The target is the dodecin domain-containing protein of Acidimicrobiia bacterium.

Target sequence: MPDRLDSNAVKIIEIMGVSTKSYEEAVDHAVAKAAESINGITNVEIITQTATVRDGNVVRYEATVKLSFVVR

Starting nanobody, numbered sequentially along its chain: EVQLVESGGGTVQPGGSLRLSCEVSGTISSVNIIGWDRQAPGKQRELVATITSSDIINYADSVKGRFAISRDKDKNTVYLEMNNLKPEDTAVYYCDVRPFDFRSGRLFISWGQGTQVTVSS

A model of the two together, with the target as the first chain:
């Protein structure tokens, strides 16, 4: 049964999650940070995955996500 | 593929308590949101409570202070403790699991079939 919230509007934000360890943790950080102030997150979708690289090593994993939530 | 089984619903008098359980079968992604929604007859489905994989918890204003969401990661189970129940809490309660899938880059949604909670004298 899909999401049945009968909202006529959904707010969408973009958040870049970051992690020194992995893209998985980067996404988790983005979701956690959004959830601190946002109730009713319905969707999260990766837009881009990038990395900061220094001297041939990844020093920061970067996951930019589109995050959707219901507006009341 | 994830399957959900809700349990713990029933009929109670006003002021009573129930604990709902949502057992999640299969392996879910380490990034996820799990929650409870409810729907009373003739009303829109409403969010009740959510918990994220990082243990960030949110409640609807109508249940704050009366309901508590928690999870047991070892049993892959999410609970909703409902106290001081009111007739307005009468609804079918649905568990949902929203795991993030890194292959597709998006959340998926799985729903349980629902469990009835009835609060009447």
């Amino acid at each position: 049964m899909p999401d049945r919230l009968d909202s006529n509007a959904v707010k969408i934000i973009e958040i870049m999650g970051v992690s020194t360890k992995s893209y998985e943790e980067a996404v988790d950080h983005a979701v956690a940070k959004a959830a601190e102030s946002i109730n009713g997150i319905t969707n999260v979708e990766i837009i881009t995955q990038t990395a900061t690289v220094r001297d041939g090593n990844v020093v920061r994993y970067e996951a930019t996500v589109k995050l959707s939530f219901v507006v009341r | 593929e994830v399957q959900l089984v809700e349990s713990g619903g029933g009929t109670v008098q006003p002021g009573g308590s129930l604990r709902l359980s949502c057992e999640v079968s299969g392996t879910i992604s380490s990034v996820n949101i799990i929650g409870w929604d409810r729907q009373a007859p003739g009303k829109q489905r409403e969010l009740v409570a959510t918990i994220t994989s990082s243990d960030i918890i949110n409640y609807a204003d109508s249940v704050k202070g009366r309901f508590a969401i928690s999870r047991d990661k070892d049993k892959n189970t999410v609970y909703l403790e409902m106290n001081n129940l009111k007739p307005e809490d009468t609804a079918v309660y649905y568990c949902d699991v929203r795991p993030f899938d890194f292959r597709s880059g998006r959340l998926f949604i799985s729903w349980g079939q629902g469990t009835q909670v009835t609060v009447s004298s």

All structures and binding outcomes here are computed predictions, not measurements.

Changing the binder's tyrosine 59 to glycine and phenylalanine 102 to tyrosine reads as a large loss for predicted binding. In the starting design, Tyr59's backbone hydrogen-bonds to target Asn39, and Phe102 rests against target Tyr23, Glu24, Val27 and Ile46. The variant cannot be placed reliably, and either change could be responsible. The starting design remains the incumbent, the best so far.

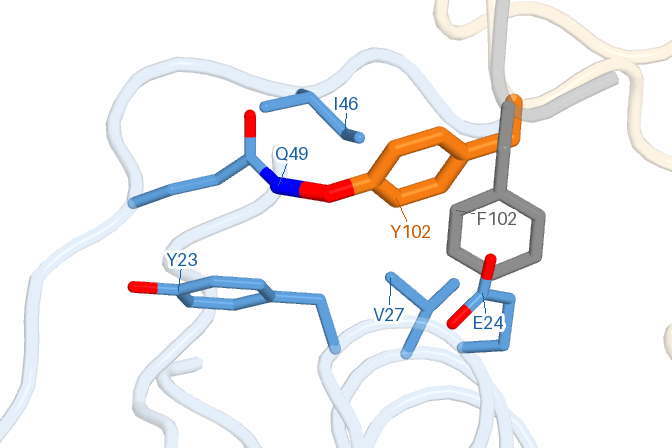
Phenylalanine 102 to tyrosine near target Tyr23, Glu24, Val27 and Ile46, with the old side chain gray, the new orange and the target blue. The close-ups each come from a single predicted structure, whose polar contacts are dashed; some don't hold up in repeat predictions, and the text doesn't count them.

With serine 53 to arginine, predicted binding deteriorates sharply. The binder's Ser53 hydrogen-bonds to Asp28 on the target helix, and the variant finds no convincing fit. Arginine complements the charge but is probably too long for this spot.

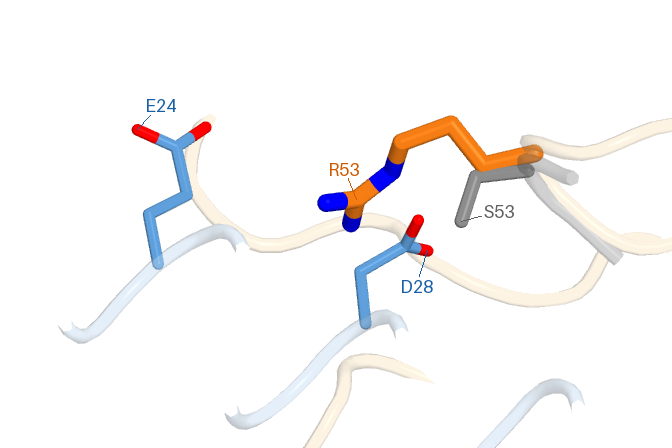
Serine 53 to arginine, overlaid on the incumbent's pose beside target Glu24 and Asp28.

Introduced alone, phenylalanine 100 to tyrosine is a major setback for modelled binding. Phe100, in the binder's CDR3 loop, touches target Val27, Val44 and Ile46. One added hydroxyl leaves the complex uncertain, suggesting that this hydrophobic patch cannot accommodate a polar group.

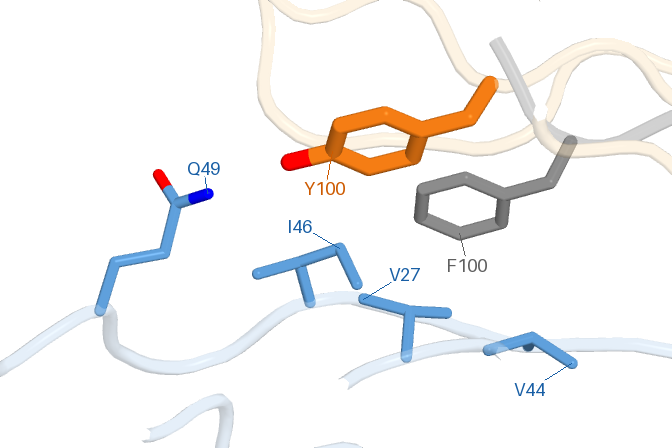
Phenylalanine 100 to tyrosine among target Val27, Val44 and Ile46.

Applied to the incumbent, leucine 107 to methionine favors predicted binding. Both residues lie against target Asn43 and Val44 and share a backbone hydrogen bond with the latter. The unchanged contacts do not explain the gain, though flexible methionine may fit the strand better. Met107 is carried forward.

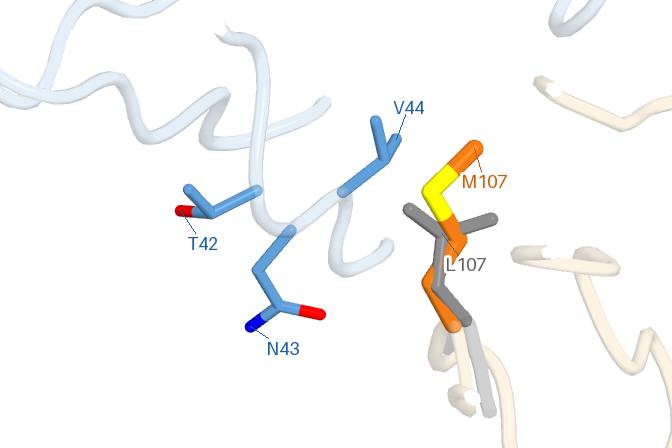
Leucine 107 to methionine beside target Thr42, Asn43 and Val44.

Together, phenylalanine 102 to methionine and arginine 106 to lysine are predicted to enhance affinity. The incumbent's Phe102 touches target Glu24 and Val27, whereas methionine reaches target Tyr23, Glu24 and Ile46. Lysine keeps a positive side chain against target Glu45, and binder Arg45 and Tyr94 gain contact with target Met1. Neither change can be credited alone, and both join the incumbent.

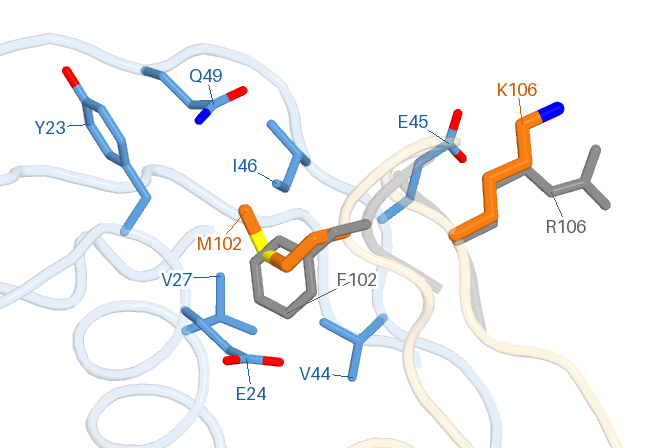
Phenylalanine 102 to methionine and arginine 106 to lysine near target Tyr23, Glu24, Glu45 and Ile46.

With isoleucine 56 to tyrosine and aspartate 96 to arginine, the modelled binder falls far short of the incumbent. Tyrosine retains isoleucine's contacts with target Ala32, Ala35 and Glu36. Arginine forfeits aspartate's salt bridge to target Arg4 and may repel it. Binder Arg98 gains a hydrogen bond to target Asn43, but binder Ile33, Leu47 and Asn58 lose contacts.

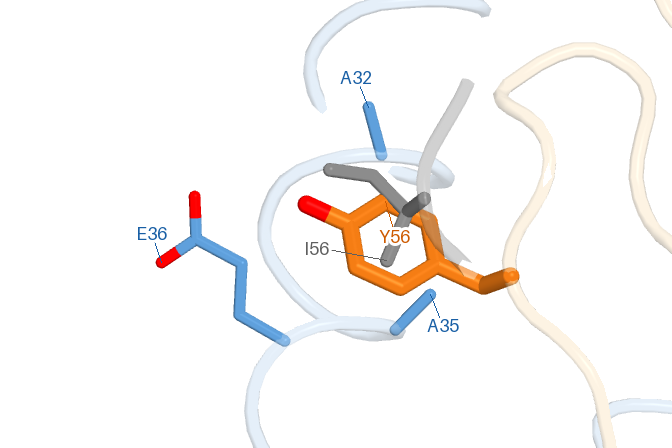
Isoleucine 56 to tyrosine against target Ala32, Ala35 and Glu36.

Serine 54 to aspartate with isoleucine 56 to tyrosine amounts to a heavy loss for predicted binding. No dependable complex emerges. The binder's Ser54 hydrogen-bonds to target Asp28, so aspartate plausibly brings like charges together, while tyrosine may crowd the helix.

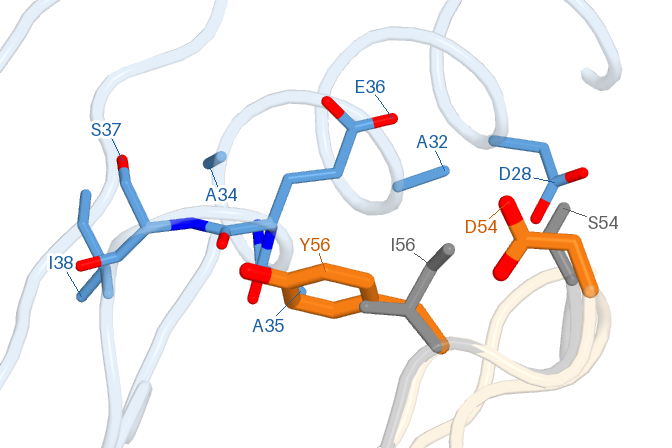
Serine 54 to aspartate and isoleucine 56 to tyrosine, overlaid on the incumbent's pose near target Asp28, Ala32, Ala35 and Glu36.

After changing aspartate 96 to phenylalanine, computed binding remains comparable. The salt bridge to target Arg4 disappears, phenylalanine finds no stable partner, and some binder framework contacts with target Met1 and Arg4 lapse. These interactions therefore seem dispensable, but without a gain the incumbent stays.

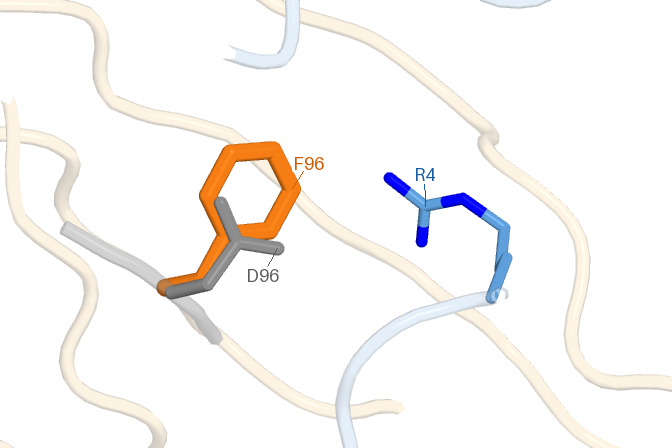
Aspartate 96 to phenylalanine near target Arg4.

Introduced together, glycine 105 to isoleucine and methionine 107 to serine are a severe setback for predicted binding. The original residues pair backbone to backbone with target Ile46 and Val44, respectively, and the variant's placement is uncertain. Branched isoleucine may distort that pairing, while serine offers little hydrophobic surface.

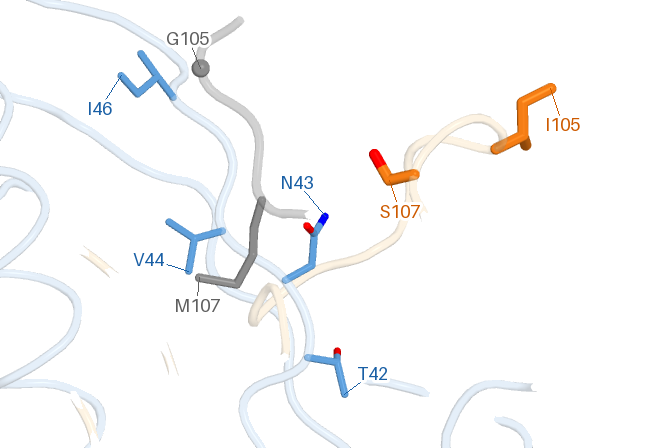
Glycine 105 to isoleucine and methionine 107 to serine, overlaid on the incumbent's pose along target Asn43, Val44 and Ile46.

Applying isoleucine 56 to threonine and phenylalanine 100 to arginine strongly disfavors modelled binding. No reliable arrangement results. Threonine offers less nonpolar surface to target Ala32 and Ala35, and arginine would put a charge among target Val27, Val44 and Ile46, which is probably costly.

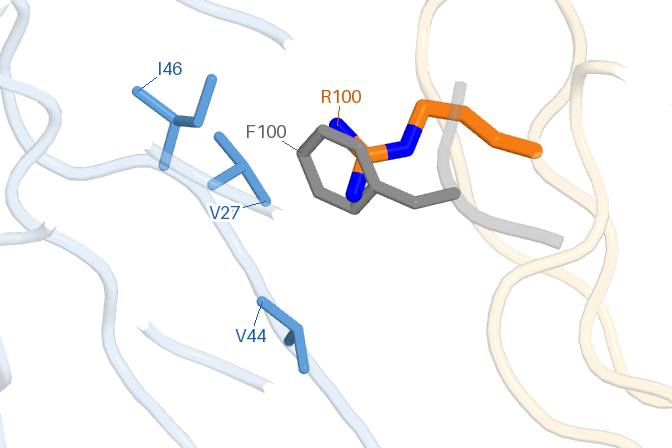
Phenylalanine 100 to arginine, overlaid on the incumbent's pose among target Val27, Val44 and Ile46.

Isoleucine 56 to histidine with tyrosine 59 to glutamate is predicted to reduce affinity greatly. Histidine keeps isoleucine's helix contacts and adds a hydrogen bond to the backbone of target Ala32. However, glutamate loses tyrosine's backbone bond to target Asn39, and binder Ile33, Arg45 and Leu47 shed contacts. One new hydrogen bond need not mean a better interface.

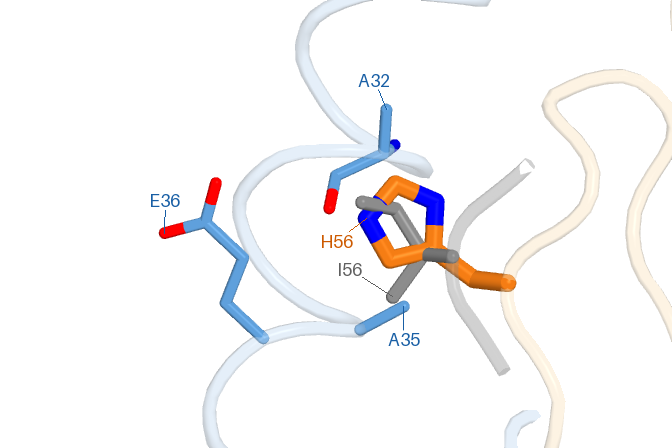
Isoleucine 56 to histidine against target Ala32, Ala35 and Glu36.

The variant with arginine 98 to glutamate and lysine 106 to glutamine badly underperforms the incumbent in the predictions. Binder Arg98 sits near the like charge of target Arg4, so reversal looks attractive, yet it also touches target Thr42 and bonds to its backbone. Glutamine removes a positive charge beside target Glu45. Without a trustworthy structure, either loss remains a possible cause.

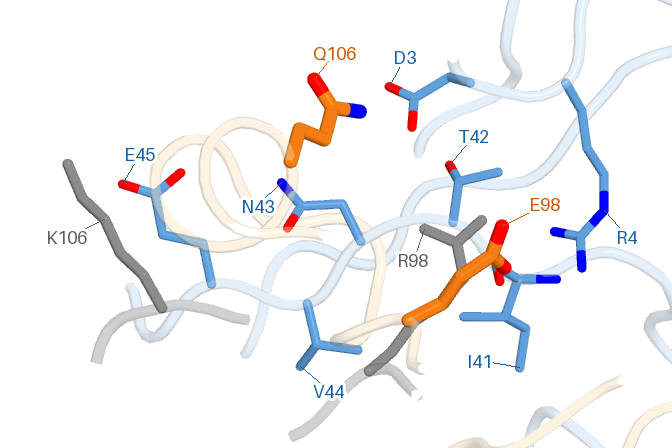
Arginine 98 to glutamate and lysine 106 to glutamine, overlaid on the incumbent's pose near target Asp3, Arg4, Thr42 and Glu45.

Phenylalanine 100 to leucine with glycine 105 to arginine comes out as a loss for predicted binding. Leucine keeps target Val27 and Ile46 but misses Val44. Arginine preserves the backbone bond to target Ile46 and adds hydrogen bonds to target Ile47 and Gln49. These apparently cannot offset the thinner packing and losses elsewhere, including binder Ser30's bond to target Glu24.

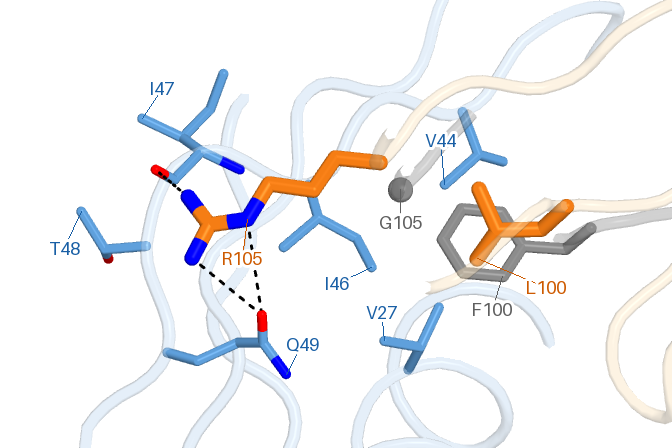
Phenylalanine 100 to leucine and glycine 105 to arginine near target Val27, Val44, Ile46, Ile47 and Gln49.

After phenylalanine 100 to tyrosine and lysine 106 to tyrosine, modelled binding deteriorates steeply. The variant has no well-defined position on the target. It repeats the hydroxyl already disfavored beside target Val27, Val44 and Ile46, so it says little about replacing the lysine next to target Glu45.

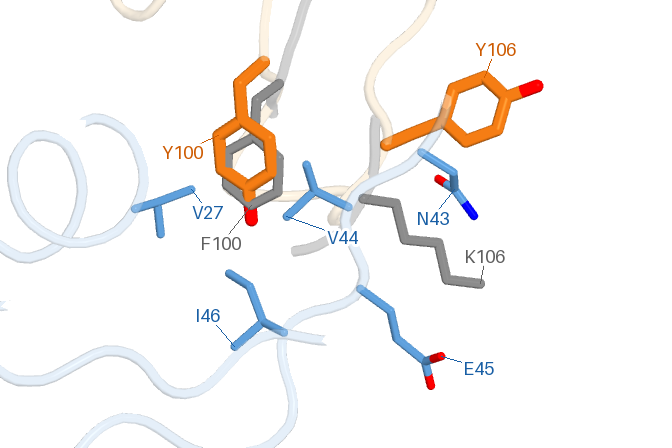
Phenylalanine 100 to tyrosine and lysine 106 to tyrosine near target Val27, Val44, Glu45 and Ile46.

In this binder, isoleucine 56 to tryptophan with arginine 98 to glutamate is a large setback for expected binding. The complex is again unresolved. Tryptophan may be too bulky against target Ala32 and Ala35, and glutamate cannot donate arginine's hydrogen bond to the backbone of target Thr42.

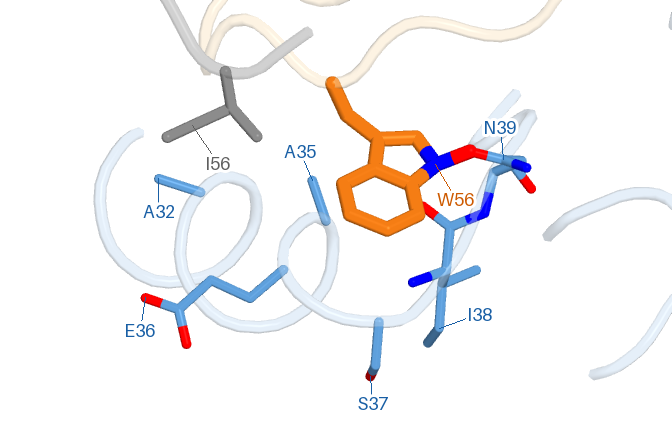
Isoleucine 56 to tryptophan beside target Ala32, Ala35, Glu36 and Asn39.

Applied jointly, isoleucine 33 to tyrosine and serine 54 to leucine weigh heavily against predicted binding. No credible docking remains. Tyrosine may overfill the space where binder Ile33 meets target Val31 and Ile41, while leucine gives target Asp28 no polar partner in place of serine.

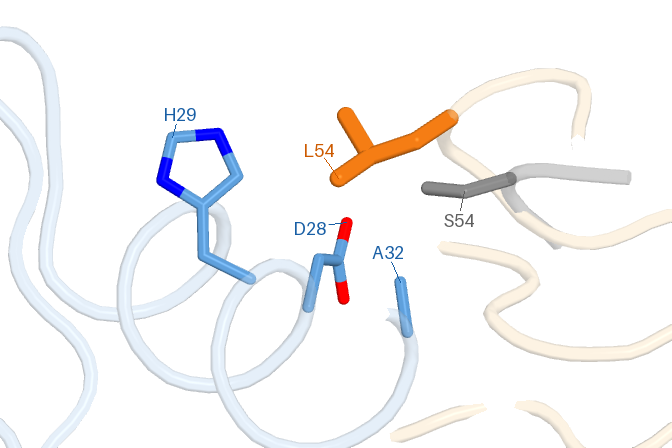
Serine 54 to leucine near target Asp28, His29 and Ala32.

Serine 54 to lysine with arginine 98 to lysine is predicted to enhance affinity. Binder Lys54 trades serine's hydrogen bond for packing against target Asp28 and Ala32, plausibly suiting the acidic helix. Binder Lys98 stays against target Thr42 and near Arg4, without the backbone bond, and binder Asp96 loses its salt bridge. The two effects cannot be separated, and both changes are kept.

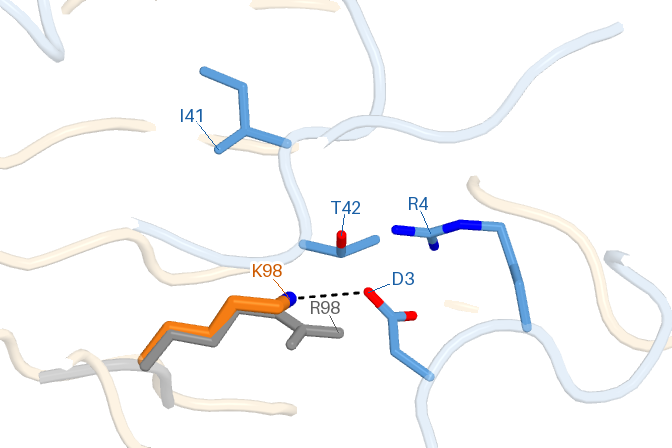
Arginine 98 to lysine near target Asp3, Arg4, Ile41 and Thr42.

With valine 31 to isoleucine, the modelled binder underperforms the incumbent. Isoleucine adds target Val27 to valine's contacts with target Glu24 and Asp28. Binder Lys54 gains a salt bridge to target Asp28, but binder Ser53 loses its hydrogen bond there, and binder Trp111 leaves target Asp3. The extra bulk may shift the fit, and valine stays.

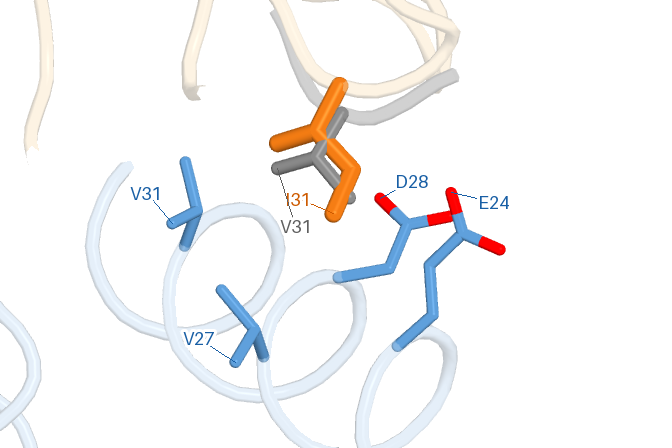
Binder valine 31 to isoleucine beside target Glu24, Val27, Asp28 and Val31.

The best design overall carries Lys54, Lys98, Met102, Lys106 and Met107. It is predicted to bind far better than the starting nanobody, with a confidently modelled interface.

Final sequence: EVQLVESGGGTVQPGGSLRLSCEVSGTISSVNIIGWDRQAPGKQRELVATITSKDIINYADSVKGRFAISRDKDKNTVYLEMNNLKPEDTAVYYCDVKPFDMRSGKMFISWGQGTQVTVSS

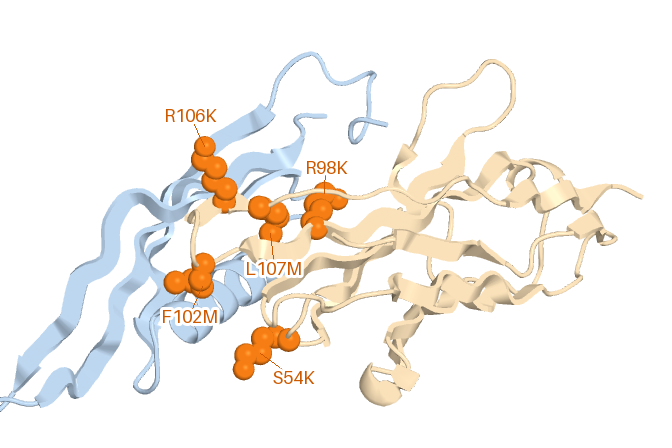
The final complex, with the target pale blue, the binder pale orange and the changed side chains as orange spheres.

The predictions favor a binder that covers the hydrophobic patch between the target's helix and strand. Phenylalanine suits binder position 100, where every variant with a polar or smaller replacement fares worse. Flexible methionine is favored at 107 and, as part of a pair, at 102, while binder Gly105 and Met107 pair with the strand's backbone.

Along the helix, the favored binder keeps compact side chains: Val31, Ile33 and Ile56 for packing, and Ser53 for bonding to target Asp28. The evidence for Ile33, Ile56 and Tyr59 comes only from paired changes, as does the preference for lysine at binder positions 54, 98 and 106, facing target Asp28, Thr42 and Glu45. The salt bridge from binder Asp96 appears optional. The predictions argue against polar groups in the hydrophobic patch, new negative charges near the target's acidic residues, and extra bulk at binder positions 31, 53 and probably 56, even when it adds contacts.